# Fitting a nanobody to valyl-tRNA synthetase

How does a binder grip a surface where charged and oily side chains lie side by side? Burying nonpolar groups pays, but burying a charge without a partner costs. That is the problem posed by this largely helical site on valyl-tRNA synthetase from Betaproteobacteria.

Target sequence: MNRAFLLAVTLAVSAPDVMAQEVSEGVKRACRSTADQTARTIAYAKRAKLDPASQVRKVADSWLEGVQTHMLLSASRADHLSEGELAALGYSYCVERRPTNVR

Starting nanobody: QVQLQESGGGLVQAGGSLRLSCAASGGLSGIKQVAWFRQAPGKAREFAAGIVLSIGSTDYEDSVKGRFTISRDNAKNTMYLQMNSLKPEDTAVYYCAALKVTPGSGGNYEHAKFYWGKGTQVTVSS

Computed backbone of the complex, before any changes:
């Protein structure tokens, strides 16, 4: 019937919603878990005056190990990153670098 | 550098809704992620929700998933946090954050810095 119905439907669908569907929940969970665990370990190592690289146990997946390596590098270059900041940085890197064929 | 200003906080009853805004200005090139963190009294500041800008991917802390929605308006350089079904445990100071990077060799971040707003109080009464 009316243009009001068409306009309402058009406004209900936005580009951000479509783009957000490109990353699976499995990828988000893997990235969040890896980033949070790694950031926690790096933060602990710094407080304990240990080498963070010696404390991070590498995962068997090359993509996620790459995330851990990047987080270690970032932490060495920016001494003032908090655990939460480092976790957010790692998550962003992780989802951006996901293999295109990861289910 | 990057300046972030939160607004929209306040007092709301449990079950209610609130929308936070974060306006960004300054040198915005190189921002890779925008996020909301929150800090409850006596607790550490914790991630609540975020957007990875290059791909539009959103992520949420488990305790807010399904109730909070992060979004952005690129034309206004503003991000939002829609908070529905609010609970007393959502009471916190909410901080807007932005991760700015300079890409390095091999796609690693050469310089990474977080910028923070001053925070906006959200109080959920029972």
């Amino acid at each position: 019937m009316n243009r009001a119905f068409l306009l309402a439907v058009t406004l209900a669908v936005s580009a951000p919603d479509v783009m957000a569907q490109e990353v699976s929940e499995g990828v988000k969970r893997a990235c969040r878990s890896t980033a949070d665990q790694t950031a926690r370990t790096i933060a602990y190592a710094k407080r304990a005056k240990l080498d963070p690289a010696s404390q991070v146990r590498k995962v068997a997946d090359s993509w996620l190990e790459g995330v851990q390596t990047h987080m270690l590098l970032s932490a060495s270059r920016a001494d003032h990153l908090s655990e939460g900041e480092l976790a957010a940085l790692g998550y962003s890197y992780c989802v951006e670098r996901r293999p295109t064929n990861v289910r | 550098q990057v300046q972030l200003q939160e607004s929209g906080g306040g007092l709301v009853q449990a079950g209610g809704s609130l929308r936070l805004s974060c306006a960004a200005s300054g040198g915005l090139s190189g921002i890779k992620q925008v996020a909301w963190f929150r800090q409850a009294p006596g607790k550490a500041r914790e991630f609540a929700a975020g957007i990875v800008l290059s791909i539009g991917s959103t992520d949420y802390e488990d305790s807010v998933k399904g109730r909070f929605t992060i979004s952005r308006d690129n034309a206004k350089n503003t991000m939002y946090l829609q908070m529905n079904s609010l609970k007393p445990e959502d009471t916190a100071v909410y901080y807007c954050a932005a991760l700015k990077v300079t890409p390095g060799s091999g796609g690693n971040y050469e310089h990474a810095k977080f910028y923070w707003g001053k925070g906006t109080q959200v109080t959920v009464s029972s």

All structures here are computed, and every effect on binding is judged by a model rather than measured. Numbering runs sequentially along each chain, not by an antibody scheme. Each candidate is compared with the parent, the best design so far.

## Y109G

Problem: Binder Y109, in CDR3, packs against target H70, L89 and Y93 and hydrogen-bonds with R77 and E96. What happens without its side chain?

Solution: The substitution is predicted to be neutral, and the parent stays. Glycine only grazes target R77, but the nanobody shifts and its N108 gains a backbone hydrogen bond to R77, perhaps compensating.

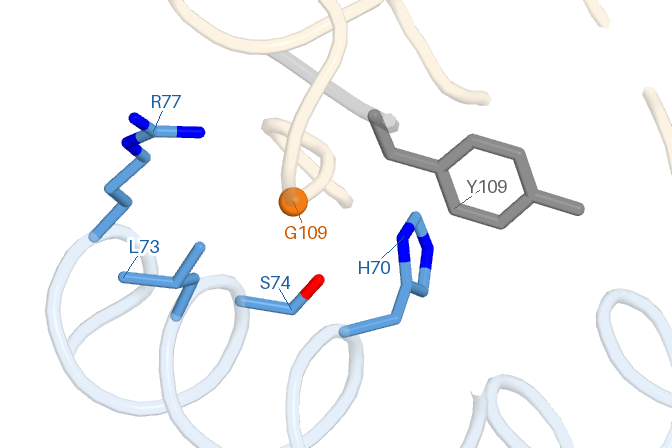
Y109G near target H70, L73, S74 and R77, with the old binder overlaid on the new pose; the old side chain is gray, the new orange and the target blue. Here and below, any dashes link polar atoms that lie close in one sampled model; only those that persist from model to model count as bonds in the text.

## Y109P

Problem: Can proline replace the same tyrosine, with its packing and hydrogen bonds?

Solution: The predicted effect is negative. The pose shifts, proline rests against target R77, and binder K32 loses its salt bridge to target E96. A rigid backbone may prevent the adjustment that glycine allows.

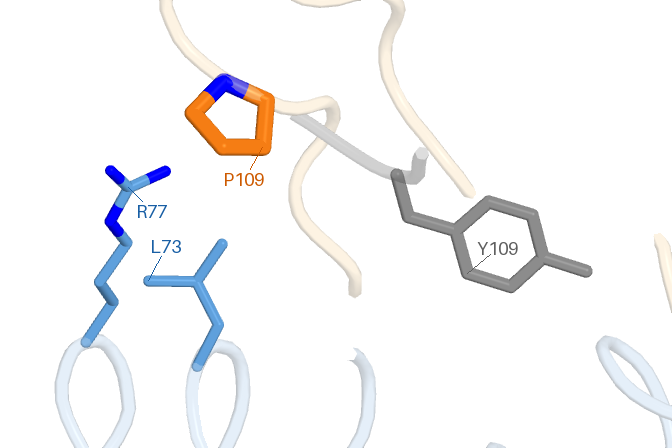
Y109P near target L73 and R77, with the old binder overlaid on the new pose.

## I55V

Problem: In CDR2, binder I55 leans on target V95. What does removing one carbon do?

Solution: It is predicted to boost binding, and I55V enters the parent. Valine packs against target V23 instead, while binder S54 takes over from V52 in packing against target E96. The shorter branch may seat the loop more comfortably.

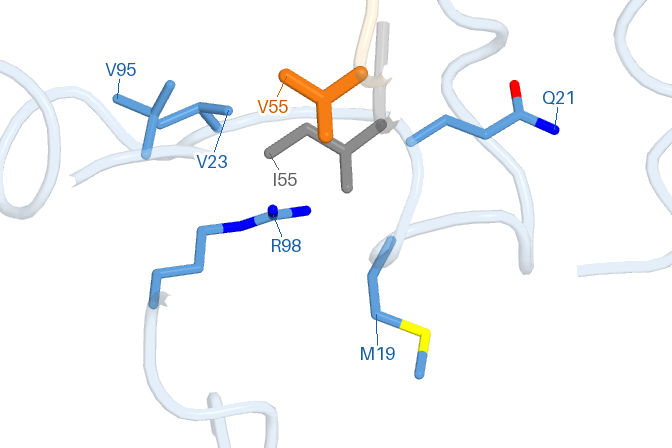
I55V with target M19, Q21, V23, V95 and R98.

## S57D

Problem: Binder S57, also in CDR2, touches target V23. How does a carboxylate fare here?

Solution: The predicted effect is neutral, so serine stays. Aspartate keeps the contact, forms a salt bridge with target K28, and packs and hydrogen-bonds with Y91. The cost of stripping water from the charge may cancel these gains.

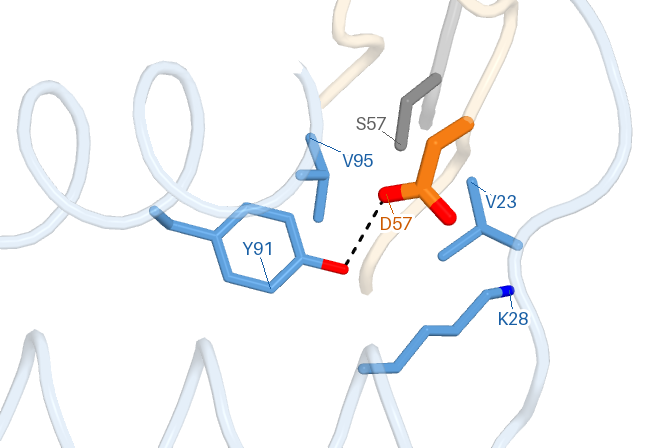
S57D with target V23, K28, Y91 and V95.

## V55W

Problem: Binder V55 sits against target V23. What if it becomes tryptophan?

Solution: This is predicted to be strongly deleterious. No reliable binding arrangement emerges, possibly because the indole is too bulky.

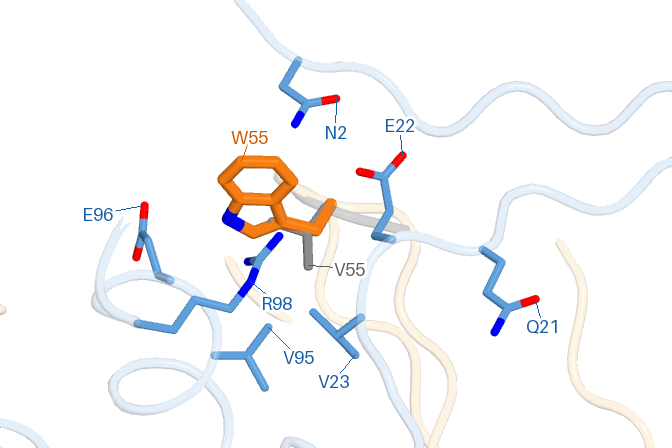
V55W with target N2, Q21, E22, V23, V95, E96 and R98.

## S54M

Problem: In CDR2, binder S54 packs and hydrogen-bonds with target E96. Would methionine suit this spot?

Solution: The candidate is inferior by the score. Methionine scarcely reaches E96, and although binder V52 regains contact with it, the salt bridge from binder K32 disappears. The carboxylate probably prefers a hydroxyl partner to a long nonpolar chain.

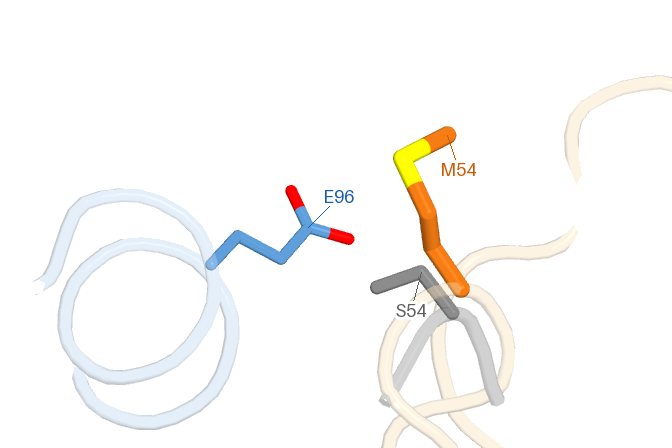
S54M beside target E96.

## V55N

Problem: Asparagine is near valine in size, but polar. Can it take over binder V55's contact with target V23?

Solution: Predicted binding diminishes sharply, and the model cannot place the nanobody with confidence. Taken with tryptophan, this suggests the position needs both compactness and nonpolar character.

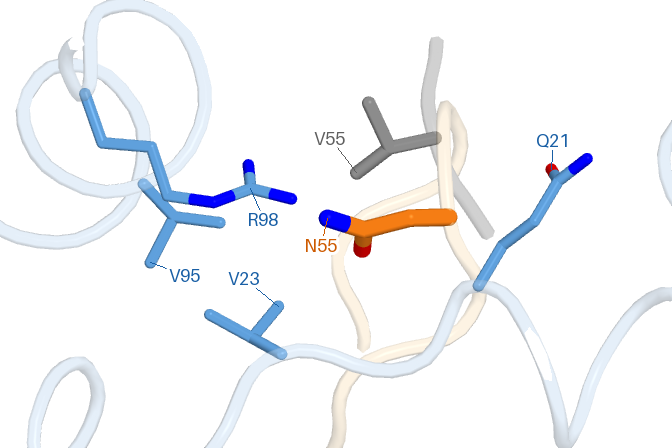
V55N with target Q21, V23, V95 and R98.

## G56D

Problem: Binder G56, in CDR2, has no lasting contact with the target. What does aspartate do here?

Solution: It is predicted to be beneficial, and G56D joins I55V in the parent. Aspartate makes no stable contact either, so contacts do not explain the gain. Loop shape or longer-range electrostatics might.

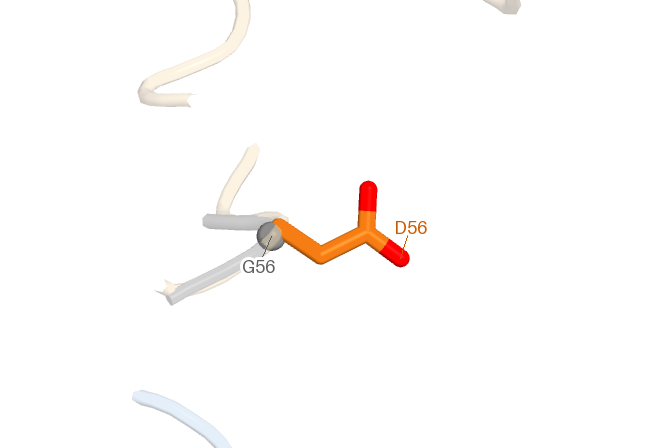
G56D, with no target residue close enough to draw.

## F114K

Problem: Binder F114, in CDR3, covers target L81, E85, A88 and L89. How does lysine fare beside that glutamate and its nonpolar neighbours?

Solution: The predicted effect is strongly negative, with no dependable pose. Losing the ring while bringing a charge among leucines probably outweighs any attraction to E85.

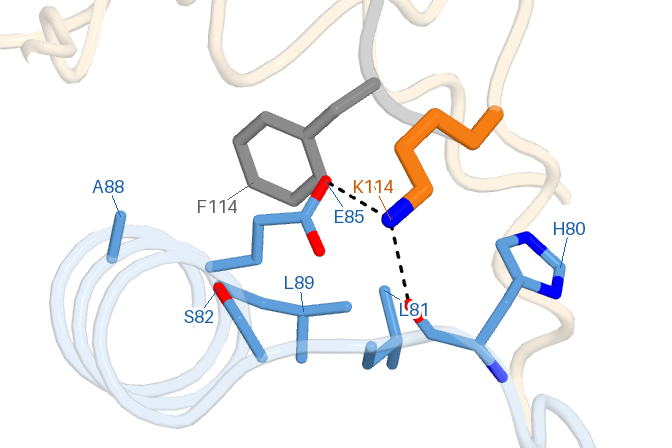
F114K with target H80, L81, S82, E85, A88 and L89.

## Q33Y

Problem: In CDR1, binder Q33 packs against target A88 and S92 and hydrogen-bonds to the A88 backbone. What follows from an aromatic replacement?

Solution: The candidate is superior by the score, so Q33Y is carried forward. Tyrosine keeps the packing, extends it to target Y91 and trades the backbone hydrogen bond for one to target R32. Binder N108 also packs on target H70 and bonds to Y93, while binder V52 leaves target S92. A ring with a polar tip seems suited to this mixed surface.

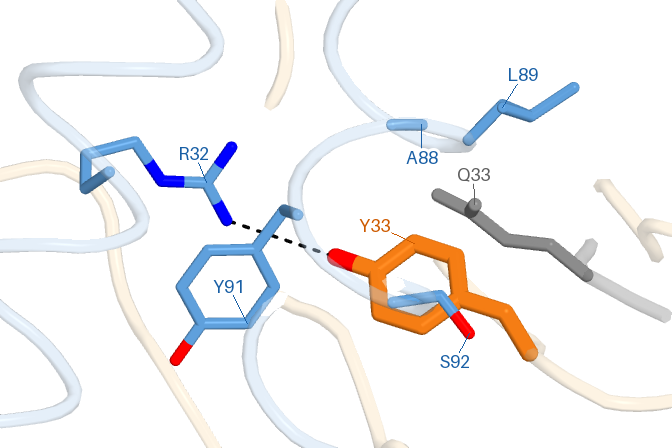
Q33Y with target R32, A88, L89, Y91 and S92.

## Y33M

Problem: Binder Y33 now spans target R32, A88, Y91 and S92. Can methionine do the same work?

Solution: The substitution is predicted to be very harmful, and tyrosine stays. Methionine retains A88 and S92 but loses Y91 and the hydrogen bond to R32. With neither ring nor polar tip, it probably offers less than tyrosine or glutamine.

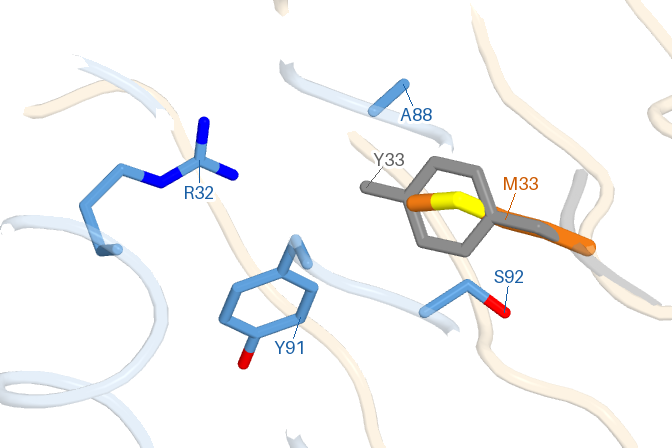
Y33M with target R32, A88, Y91 and S92.

## S57G

Problem: Binder S57 still rests on target V23. What if its side chain is removed?

Solution: This is predicted to diminish binding. Glycine hardly meets V23, and binder N108 loses target H70 and Y93, though binder K65 pairs with target E25. Serine may supply useful packing or steady the loop.

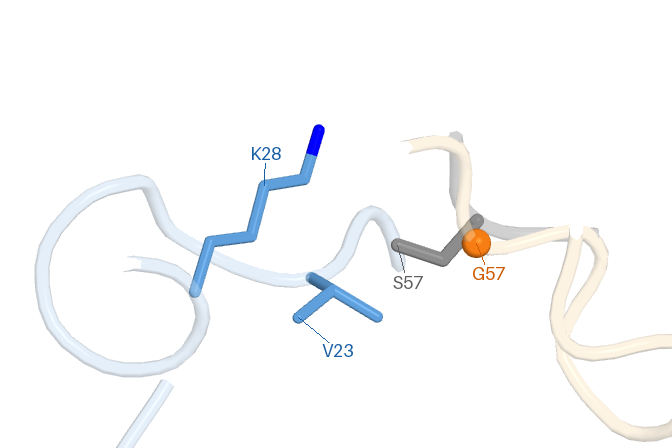
S57G with target V23 and K28.

## Y109F

Problem: In the present parent, binder Y109 packs against target L89, S92, Y93 and E96, hydrogen-bonding with the last three. Does its hydroxyl matter?

Solution: The predicted effect of removing it is negative. Phenylalanine lies against target L73 and R77 instead, and binder N108 loses target H70 and Y93. The hydroxyl probably holds the ring in place. Glycine's neutral result came in an earlier parent, where tyrosine sat differently.

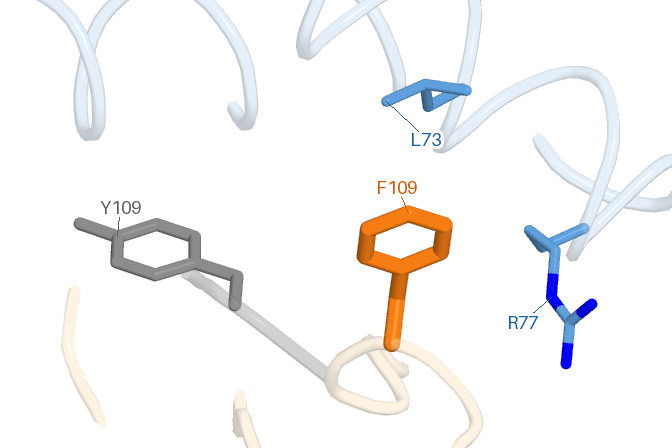
Y109F near target L73 and R77, with the old binder overlaid on the new pose.

## F114I

Problem: Isoleucine is nonpolar, like binder F114. Can it cover target L81, E85, A88 and L89?

Solution: It is predicted to be highly deleterious, leaving the pose uncertain. Since lysine fares similarly, the ring's broad, flat shape probably matters beyond its oiliness.

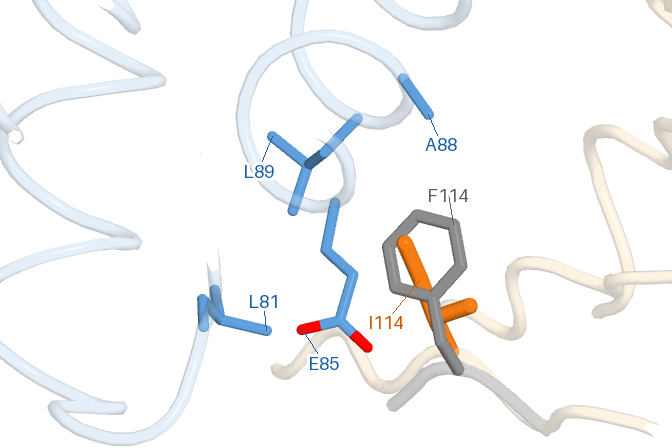
F114I with target L81, E85, A88 and L89.

## S57L

Problem: Binder S57 meets a nonpolar partner, target V23. How does leucine compare?

Solution: It is far inferior by the score. Leucine touches target V23, K28 and V95, but binder V55 loses V23 and binder Y33 loses target Y91. It may displace its neighbours, whereas the similarly sized aspartate finds polar partners.

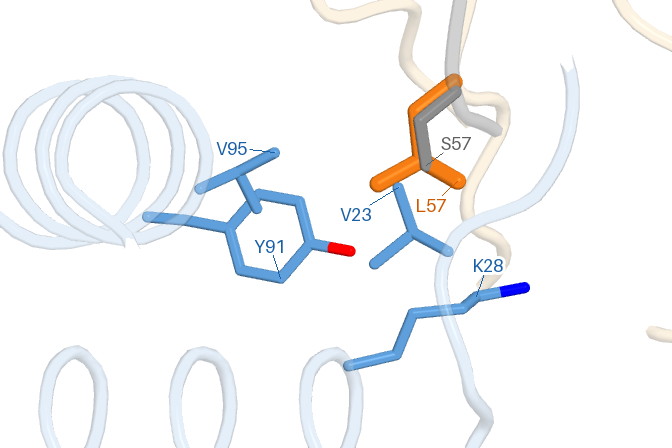
S57L with target V23, K28, Y91 and V95.

## S57Y

Problem: Tyrosine keeps a hydroxyl and adds a ring. Can it replace binder S57 against target V23?

Solution: The predicted effect is severely negative, and no trustworthy complex results. The ring is probably too large for this position.

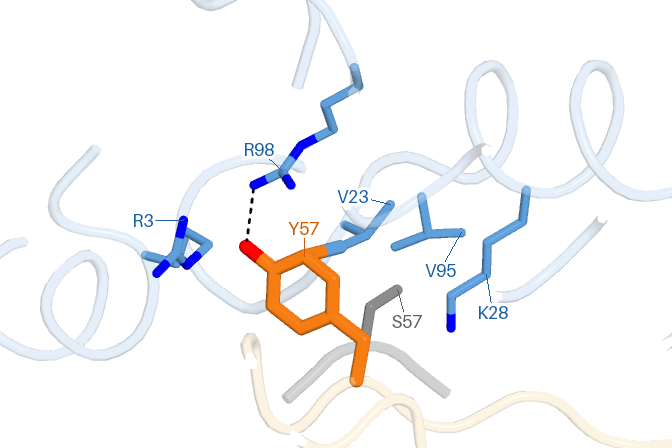
S57Y with target R3, V23, K28, V95 and R98.

## K32T

Problem: Binder K32, in CDR1, forms a salt bridge with target E96. What happens with threonine?

Solution: The change is predicted to be harmless but no improvement, so lysine stays. Threonine only brushes E96, and binder Y33 and N108 lose contacts. New packing by binder V52 on target S92 and E96, and a salt bridge from binder K65 to target E25, may compensate. Losing the K32 bridge alone is therefore unlikely to explain the earlier setbacks.

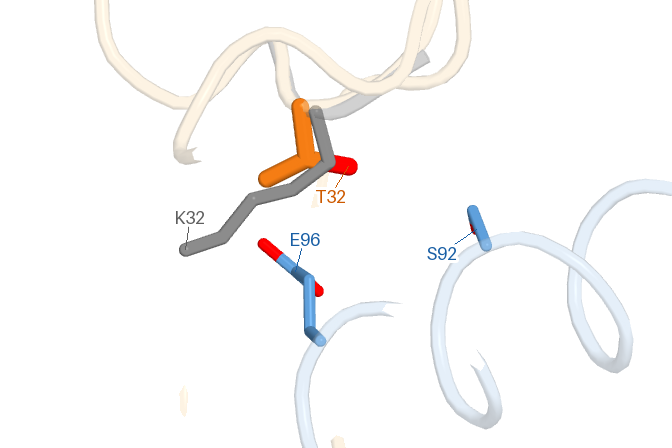
K32T with target S92 and E96.

## What this target wants

The best design carries Q33Y/I55V/G56D. It is far superior to the start by the score, and its interface is predicted with confidence.

Final nanobody: QVQLQESGGGLVQAGGSLRLSCAASGGLSGIKYVAWFRQAPGKAREFAAGIVLSVDSTDYEDSVKGRFTISRDNAKNTMYLQMNSLKPEDTAVYYCAALKVTPGSGGNYEHAKFYWGKGTQVTVSS

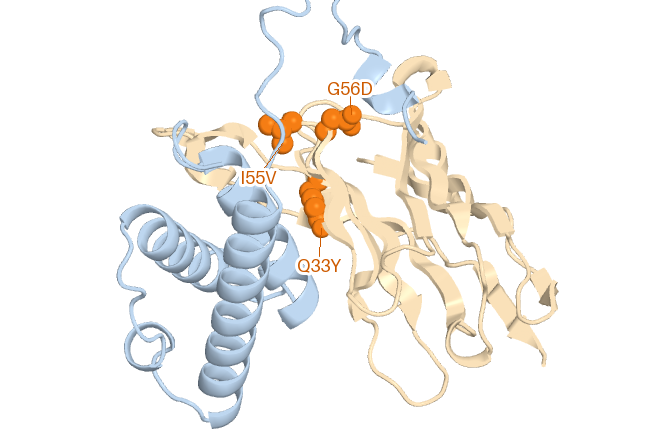
The final complex, with the target pale blue, the binder pale orange and the substituted side chains as orange spheres.

The predictions favor three binder aromatics along the target helix running from E85 to E96. Position 33 does best with tyrosine, reaching target Y91 and R32. Position 114 needs its phenylalanine over target L81, A88 and L89. Position 109 prefers tyrosine to phenylalanine or proline, although glycine is tolerated in the starting design.

In CDR2, the predictions favor small side chains: serine at 54 for target E96, valine at 55 for target V23, and serine or aspartate at 57. Aspartate at 56 helps without a steady contact, while the salt bridge from binder K32 appears dispensable.

They argue against bulk at 54, 55 or 57, an amide at 55, glycine at 57, and exchanging the rings at 33 or 114 for the aliphatic chains tried here. Extra contacts alone do not ensure better predicted binding.